# Substitutions in a minibinder against a C_GCAxxG_C_C family protein

The target is a C_GCAxxG_C_C family protein from Verrucomicrobiota, or possibly one domain of it. The site spans helices and loops near its N terminus, and the binder is an 88-residue helical protein. All structures and binding changes below are computed, and none is confirmed by measurement.

Target sequence: MNKVEMAVASFRKPYSCAQTVYAAFAPIDAQKLDLMQQNSGGRAPEGACGALYAAMCLVPQNAEQIKKEFAERAGDFRCTEIKRNHKTPCEDCVRIASELVNKYSK

Starting binder: GNSGVSKRELLRKALRALRRLQRVAAKNEKYENVALMFKMLVQYAAYKKRLDARALEREIRRIARAVERGASPEEIMRLVERMRELLQ

Predicted complex (target, then binder):
């Protein structure tokens, strides 16, 4: 099963962007899902995309590289800039973040 | 009367059903998608503060019985989708 595809499928049904990336790759943890929700909707540090925030939490040892590659693919790392200036759909941001978790979890 | 199902008891039942489905999925890849979807919904139920606990318990019982009797992954997915509706 492709965890990337499951994260995308669960976005908005019912998960937030940060929650869905986290939940697809991590053990069950209600407190972590609450933290992911708090950091969704542009509320993550520096206004970062919630999906990116979740990926950085899942792979903290590669967080800076994940942020860099995410910004290259999505146009920016900040939620409002992605939506305003680059028009990358949120589903694609979830996909990009999830693929980066796969890439850097090795 | 009262008939509240505690969230703790609901989650215990959900986790038991999930473990059984995960064991099935370990032996038969056709169940991998539904096992992952059910895991994600159990995780969401653990997080969510307001739950229709009685309705969720009924759906979890239906999922558990379906797994025990060897229902198809498609049948189990239909039941899991009903659980998802309750959590939206």
């Amino acid at each position: 099963m492709n965890k990337v595809e499951m994260a995308v499928a669960s976005f908005r049904k019912p998960y937030s962007c940060a929650q869905t990336v986290y939940a697809a790759f991590a053990p069950i943890d209600a407190q972590k899902l609450d933290l992911m929700q708090q950091n969704s909707g542009g509320r993550a540090p520096e206004g970062a995309c919630g999906a990116l925030y979740a990926a950085m939490c899942l792979v903290p040892q590669n967080a800076e590289q994940i942020k860099k590659e995410f910004a290259e693919r999505a146009g920016d790392f900040r939620c409002t800039e992605i939506k305003r200036n680059h028009k990358t759909p949120c589903e694609d941001c979830v996909r990009i973040a999830s693929e980066l978790v796969n890439k850097y979890s090795k | 009367g009262n008939s509240g199902v505690s969230k703790r008891e609901l989650l215990r039942k959900a986790l038991r059903a999930l473990r059984r489905l995960q064991r099935v999925a370990a032996k038969n890849e056709k169940y991998e998608n539904v096992a992952l979807m059910f895991k994600m919904l159990v995780q969401y139920a653990a997080y969510k503060k307001r739950l229709d606990a009685r309705a969720l318990e009924r759906e979890i019982r239906r999922i558990a019985r379906a797994v025990e009797r060897g229902a198809s992954p498609e049948e189990i997915m239909r039941l899991v989708e009903r659980m998802r509706e309750l959590l939206q």

Substitutions are always in the binder. Each mutant is made from, and compared with, the best design so far, called the parent.

## p.Glu32Asp/p.Met37Asp

Introduced into the parent, this pair produces a predicted loss in binding. Both positions lie in helix 2, where Glu32 grazes target Met1 and Met37 packs against target Met6. The mutant cannot be placed reliably, but a short carboxylate is probably a poor partner for methionine.

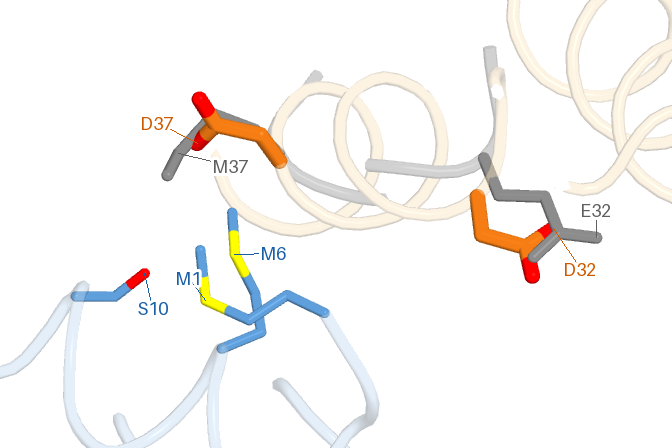
p.Glu32Asp/p.Met37Asp near target Met1, Met6 and Ser10, with old side chains gray, new ones orange and target residues blue. Throughout, dashed lines are the polar contacts of just the one model drawn; the discussion ignores those that don't recur across predictions.

## p.Lys39His/p.Val42Thr

With these substitutions, the binder is expected to underperform the parent badly. In helix 2, Lys39 hydrogen-bonds to the backbone of target Ala23 and Ala26 and rests on target Ile28, which Val42 brushes. No dependable pose emerges; histidine may lack lysine's reach, while threonine brings polarity to a hydrophobic neighbor.

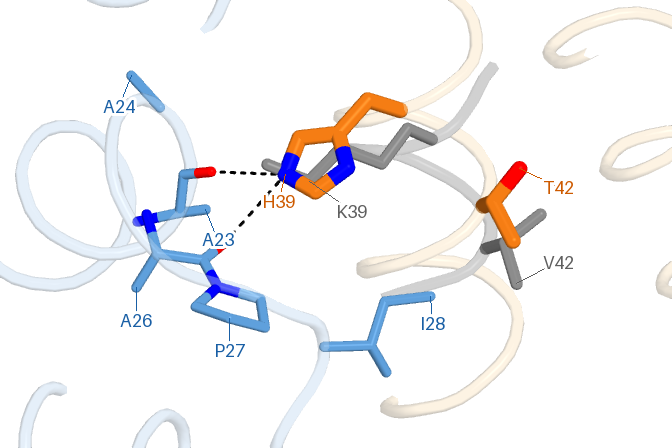
p.Lys39His/p.Val42Thr beside target Ala23, Ala26 and Ile28.

## p.Asn28Asp/p.Gln43Asn

This pair leaves the design a much stronger predicted binder. Loop position 28 makes no lasting contact before or after. In helix 2, Gln43 packs against target Ala23, Ile28 and Leu33; Asn43 gives up the alanine but hydrogen-bonds to the backbone of target Asp29. The shorter amide plausibly fits better, although its effect is not isolated. The mutant becomes the parent.

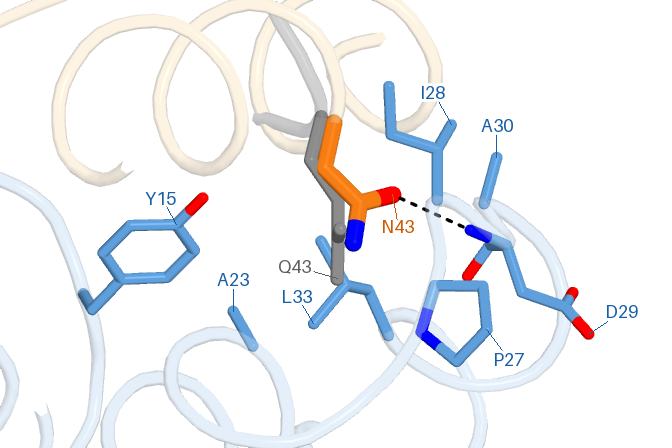
p.Gln43Asn among target Ala23, Ile28, Asp29 and Leu33.

## p.Leu36Phe/p.Tyr44Ile

Modelled binding by this mutant trails far behind the parent's. On helix 2, Leu36 sits against target Lys3, Met6 and Ala24, while Tyr44 covers target Pro14 and Tyr15 and makes a backbone hydrogen bond to the latter. The mutant's placement is uncertain, but both substitutions change shape, so these surfaces may need more than hydrophobicity alone.

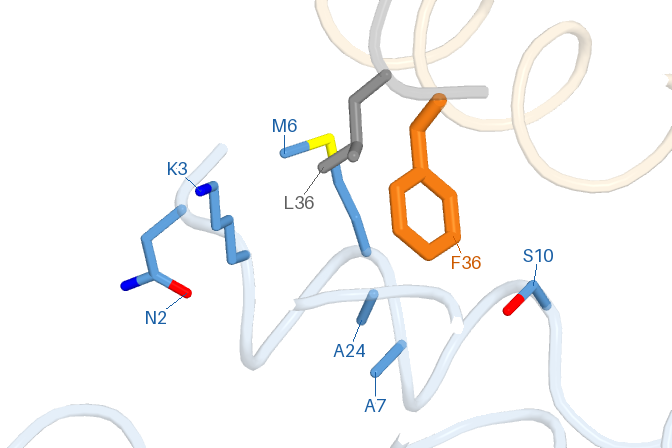
p.Leu36Phe near target Lys3, Met6 and Ala24.

## p.Asn43Arg/p.Tyr47Val/p.Leu87Met

For these substitutions, the model expects binding to fall sharply. Tyr47, in helix 2, spreads over target Gln19, Ala30, Leu33 and Asp34, while Leu87, in helix 4, only skims target Pro14. No convincing complex forms. Valine probably covers too little surface, and arginine may not fit where Asn43 meets the target backbone.

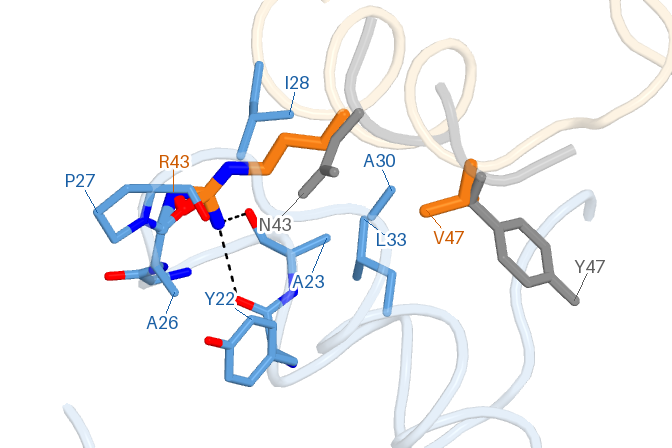
p.Asn43Arg/p.Tyr47Val near target Ile28, Ala30 and Leu33.

## p.Glu32Leu/p.Met40Leu/p.Val42Leu

Together, these helix 2 substitutions produce a large predicted loss in binding. In the parent, Glu32 has no persistent contact and Val42 rests on target Ile28. Met40 nestles among target Met6, Tyr15, Ala23 and Ala24, with a backbone hydrogen bond to Tyr15. The new pose is unresolved, but branched leucine may not enter a space that suits slender, flexible methionine.

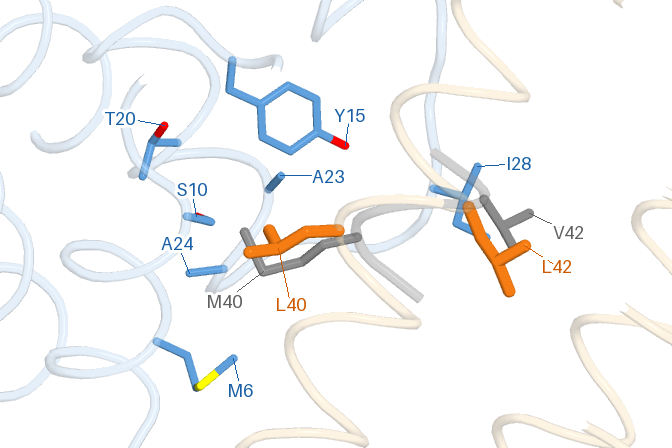
p.Met40Leu/p.Val42Leu with target Met6, Tyr15, Ala23, Ala24 and Ile28.

## p.Met40Pro/p.Tyr44Arg

Carrying this pair, the binder is predicted to fall far short of the parent. Both original residues engage target Tyr15, and the mutant finds no trustworthy pose. Proline lacks an amide hydrogen and may distort helix 2, while arginine replaces an aromatic surface with a charge.

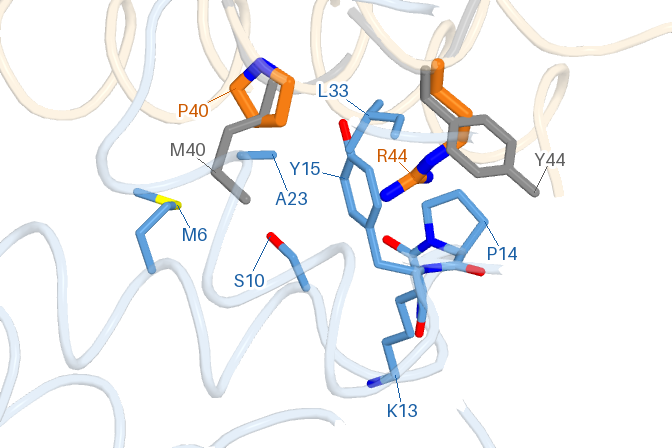
p.Met40Pro/p.Tyr44Arg laid onto the parent's pose, near target Met6, Pro14 and Tyr15.

## p.Leu18Val/p.Arg84Glu

These substitutions leave a much weaker binder in the model. Shortening helix 1 residue Leu18 removes a faint contact with target Ile28, which binder Leu15 now packs against. In helix 4, Arg84 lies along target Lys13, but Glu84 scarcely reaches it. Opposite charges might seem attractive, yet a long side chain's packing may matter more here.

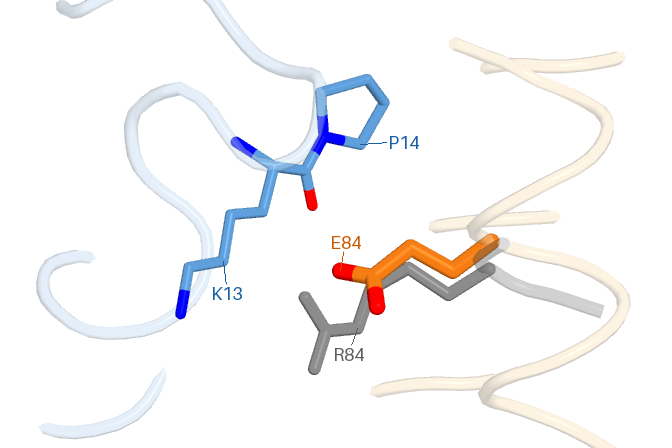
p.Arg84Glu beside target Lys13 and Pro14.

## p.Leu36Ile/p.Met37Phe/p.Asn43Gln

Predicted binding by this mutant is far below the parent's, and its pose is unreliable. Leu36 and Met37 both meet target Met6, and their replacements may fit it poorly. Restoring Gln43 probably forfeits the hydrogen bond to target Asp29, though any of the three substitutions could be responsible.

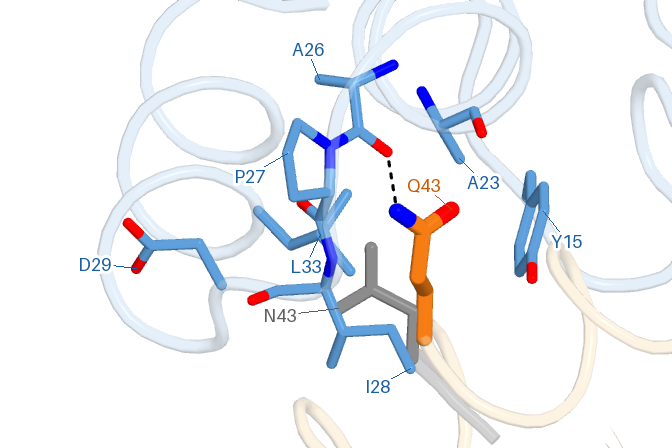
p.Asn43Gln near target Ile28, Asp29 and Leu33.

## p.Gln22Arg/p.Asn33Gly

For this pair, the model expects binding to rise. Position 22, in helix 1, stays clear of the target. In helix 2, Asn33 packs against target Met6, whereas Gly33 only grazes target Met1 and Met6. The contacts do not explain the gain. Both substitutions are carried forward.

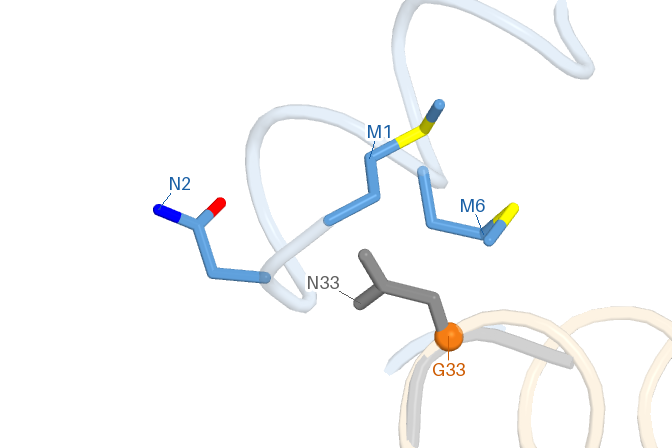
p.Asn33Gly beside target Met1, Asn2 and Met6.

## p.Met40Arg/p.Leu87Met

Added to the new parent, this pair causes a steep predicted loss in binding, with no credible pose. Leu87 is marginal at target Pro14, so position 40 is the likelier cause. Arginine would put a bulky charge into the largely nonpolar hollow around target Met6, Ala23 and Ala24.

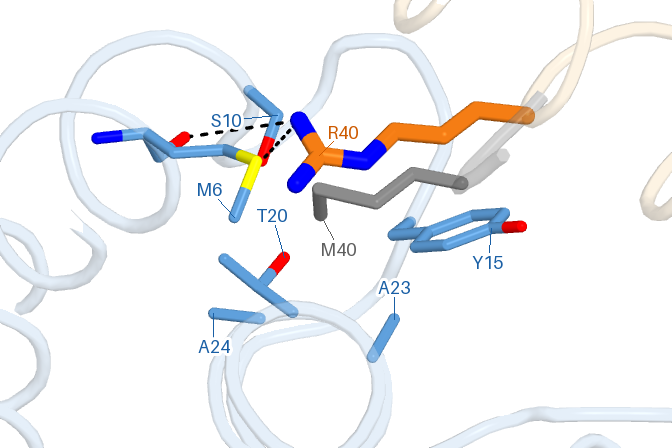
p.Met40Arg among target Met6, Tyr15, Ala23 and Ala24.

## p.Val34Pro/p.Lys39Arg/p.Ala53Gln

With all three included, the binder is expected to outbind the parent. Positions 34 (helix 2) and 53 (helix 3) remain without steady contacts. Arg39 keeps lysine's interactions and adds a hydrogen bond to the backbone of target Ala24, while binder Tyr47 regains a hydrogen bond to target Gln19 present in the starting design. A guanidinium group can serve several carbonyls at a helix end, which may contribute, but no mutant tests it alone. This design becomes the parent.

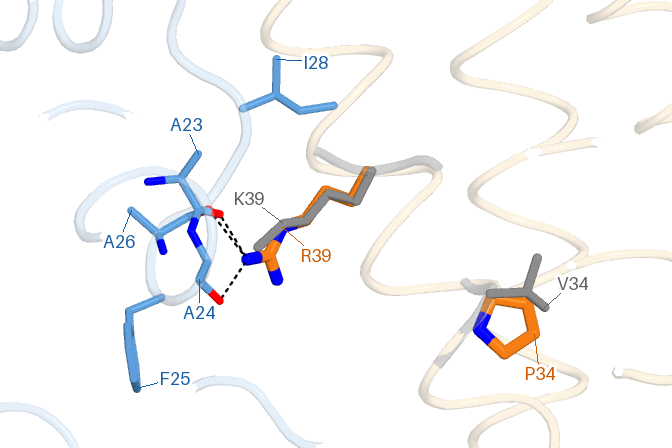
p.Val34Pro/p.Lys39Arg with target Ala23, Ala24, Ala26 and Ile28.

## p.Met40Asn/p.Tyr47Phe

This pair makes the design a far weaker predicted binder, with no well-defined placement. Asparagine is probably too short and polar to replace Met40 against target Met6 and Tyr15. Phenylalanine retains Tyr47's ring but lacks the hydroxyl that can bond to target Gln19.

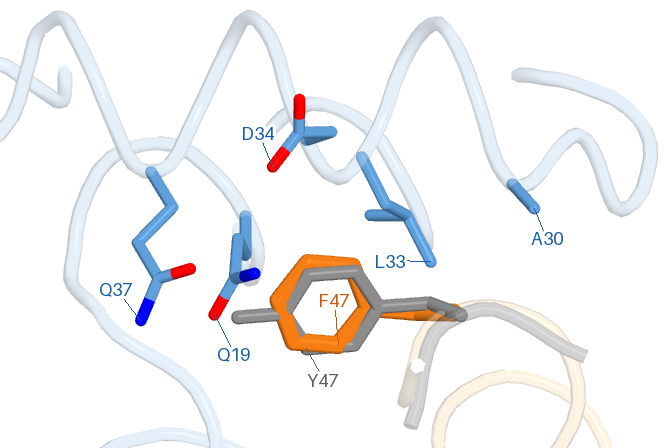
p.Tyr47Phe near target Gln19, Ala30, Leu33 and Asp34.

## p.Val42Leu/p.Tyr47Ile/p.Arg84Trp

Computed binding by this mutant lags far behind the parent's. The original residues meet target Ile28, the patch around target Gln19, and target Lys13, respectively. Without a reliable pose the cause is uncertain, though isoleucine offers neither the ring nor the hydroxyl of Tyr47, and the other replacements add bulk.

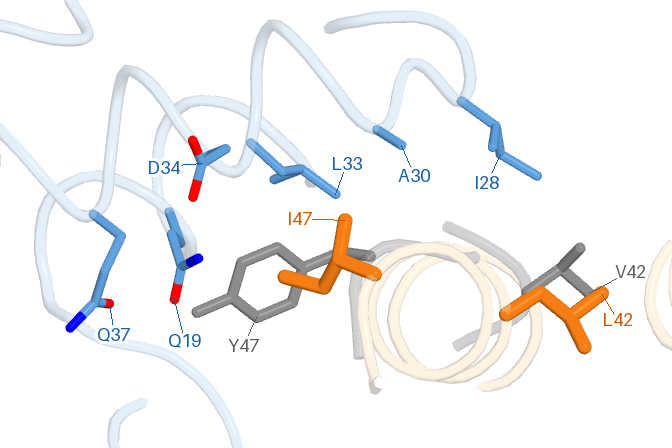
p.Val42Leu/p.Tyr47Ile near target Gln19, Ile28 and Leu33.

## p.Leu36Ile/p.Tyr44Ile

Here the model expects binding to drop steeply. Ile36 keeps target Lys3 and Met6 but loses target Ala24; Ile44 keeps target Tyr15 but loses target Pro14. Each β-branched side chain covers only part of its predecessor's surface, suggesting that reach and shape matter.

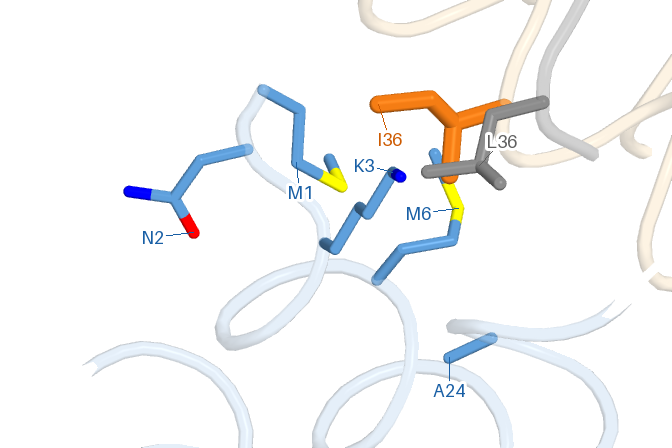
p.Leu36Ile beside target Lys3, Met6 and Ala24.

## p.Arg39Leu/p.Asn43Ser

Introduced into the parent, these substitutions produce a large predicted loss in binding and leave the pose in doubt. Leucine's side chain cannot replace Arg39's hydrogen bonds to the target backbone. Serine may be too short to reach target Asp29 or to pack against target Ile28 and Leu33.

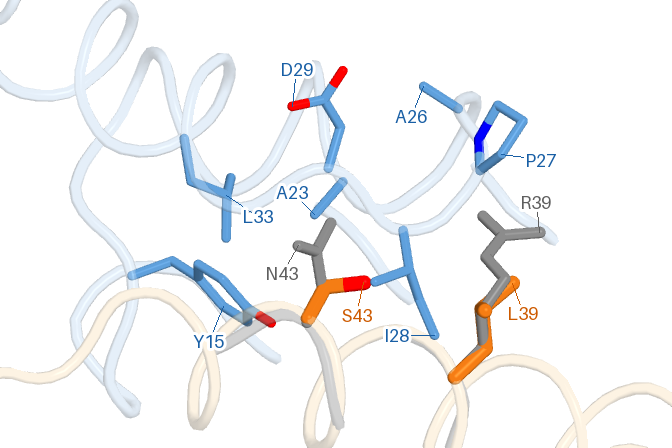
p.Arg39Leu/p.Asn43Ser laid onto the parent's pose, near target Ala23, Ala26, Ile28 and Asp29.

## p.Tyr44Phe/p.Tyr47Phe/p.Arg84Met

With these substitutions, the binder is expected to underperform the parent by a wide margin. Phe44 leaves target Pro14 and packs against target Tyr15, Gln19, Ala23 and Leu33. Phe47 loses the hydrogen bond to target Gln19 and the contact with target Ala30, while Met84 loses target Lys13.

Elsewhere, binder Met40 abandons target Tyr15 and meets target Ser10. Backbone hydrogen bonds appear between binder Asn43 and target Pro27, and between binder Leu87 and target Tyr15. The interface seems to shift, and its new contacts apparently fail to compensate.

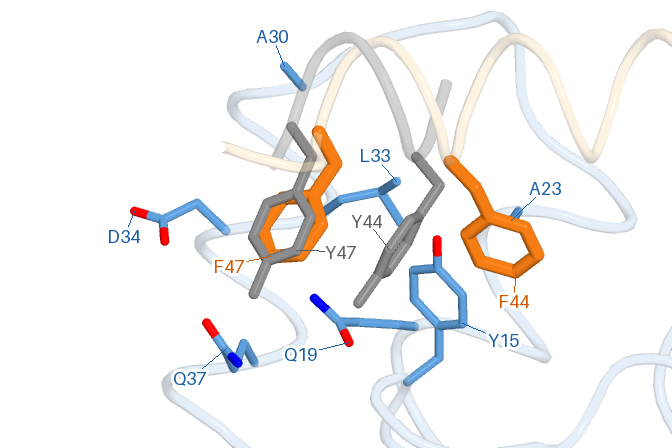
p.Tyr44Phe/p.Tyr47Phe among target Tyr15, Gln19, Ala23 and Leu33.

## The resulting design

The best design carries p.Gln22Arg/p.Asn28Asp/p.Asn33Gly/p.Val34Pro/p.Lys39Arg/p.Gln43Asn/p.Ala53Gln. It is predicted to bind far better than the starting binder, through a confidently modelled interface.

Final binder: GNSGVSKRELLRKALRALRRLRRVAAKDEKYEGPALMFRMLVNYAAYKKRLDQRALEREIRRIARAVERGASPEEIMRLVERMRELLQ

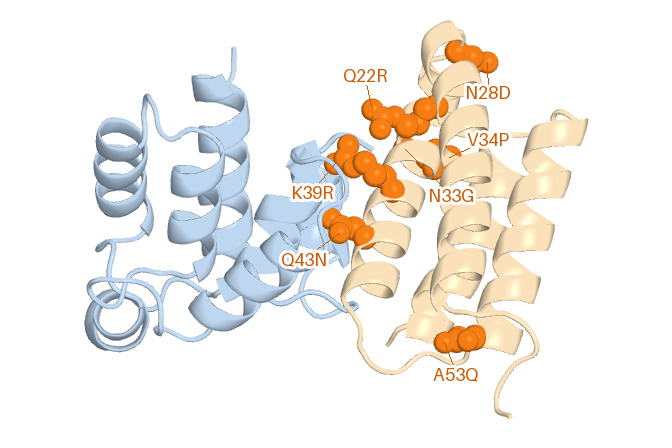
The final complex, with the target pale blue, the binder pale orange and side chains that differ from the start as orange spheres.

## What this target wants from a binder

Because every mutant combines substitutions, individual preferences remain inferences. The predictions favor an interface carried by binder helix 2, with Leu36, Met37 and unbranched Met40 packed around target Met6, and compact Val42 against target Ile28.

They also favor hydrogen-bond donors matched to the target backbone: long Arg39 for Ala23, Ala24 and Ala26, and short Asn43 for Asp29. Binder Tyr44 supplies a ring for target Pro14 and Tyr15, and Tyr47 supplies both ring and hydroxyl near target Gln19. At the edge, binder Arg84 and Gln88 pack against target Lys13.

The predictions argue against charge at binder positions 37 and 40, proline at 40, and replacing either tyrosine or Arg84. Even conservative hydrophobic exchanges at 36, 40 and 42 occur only in mutants with much weaker predicted binding.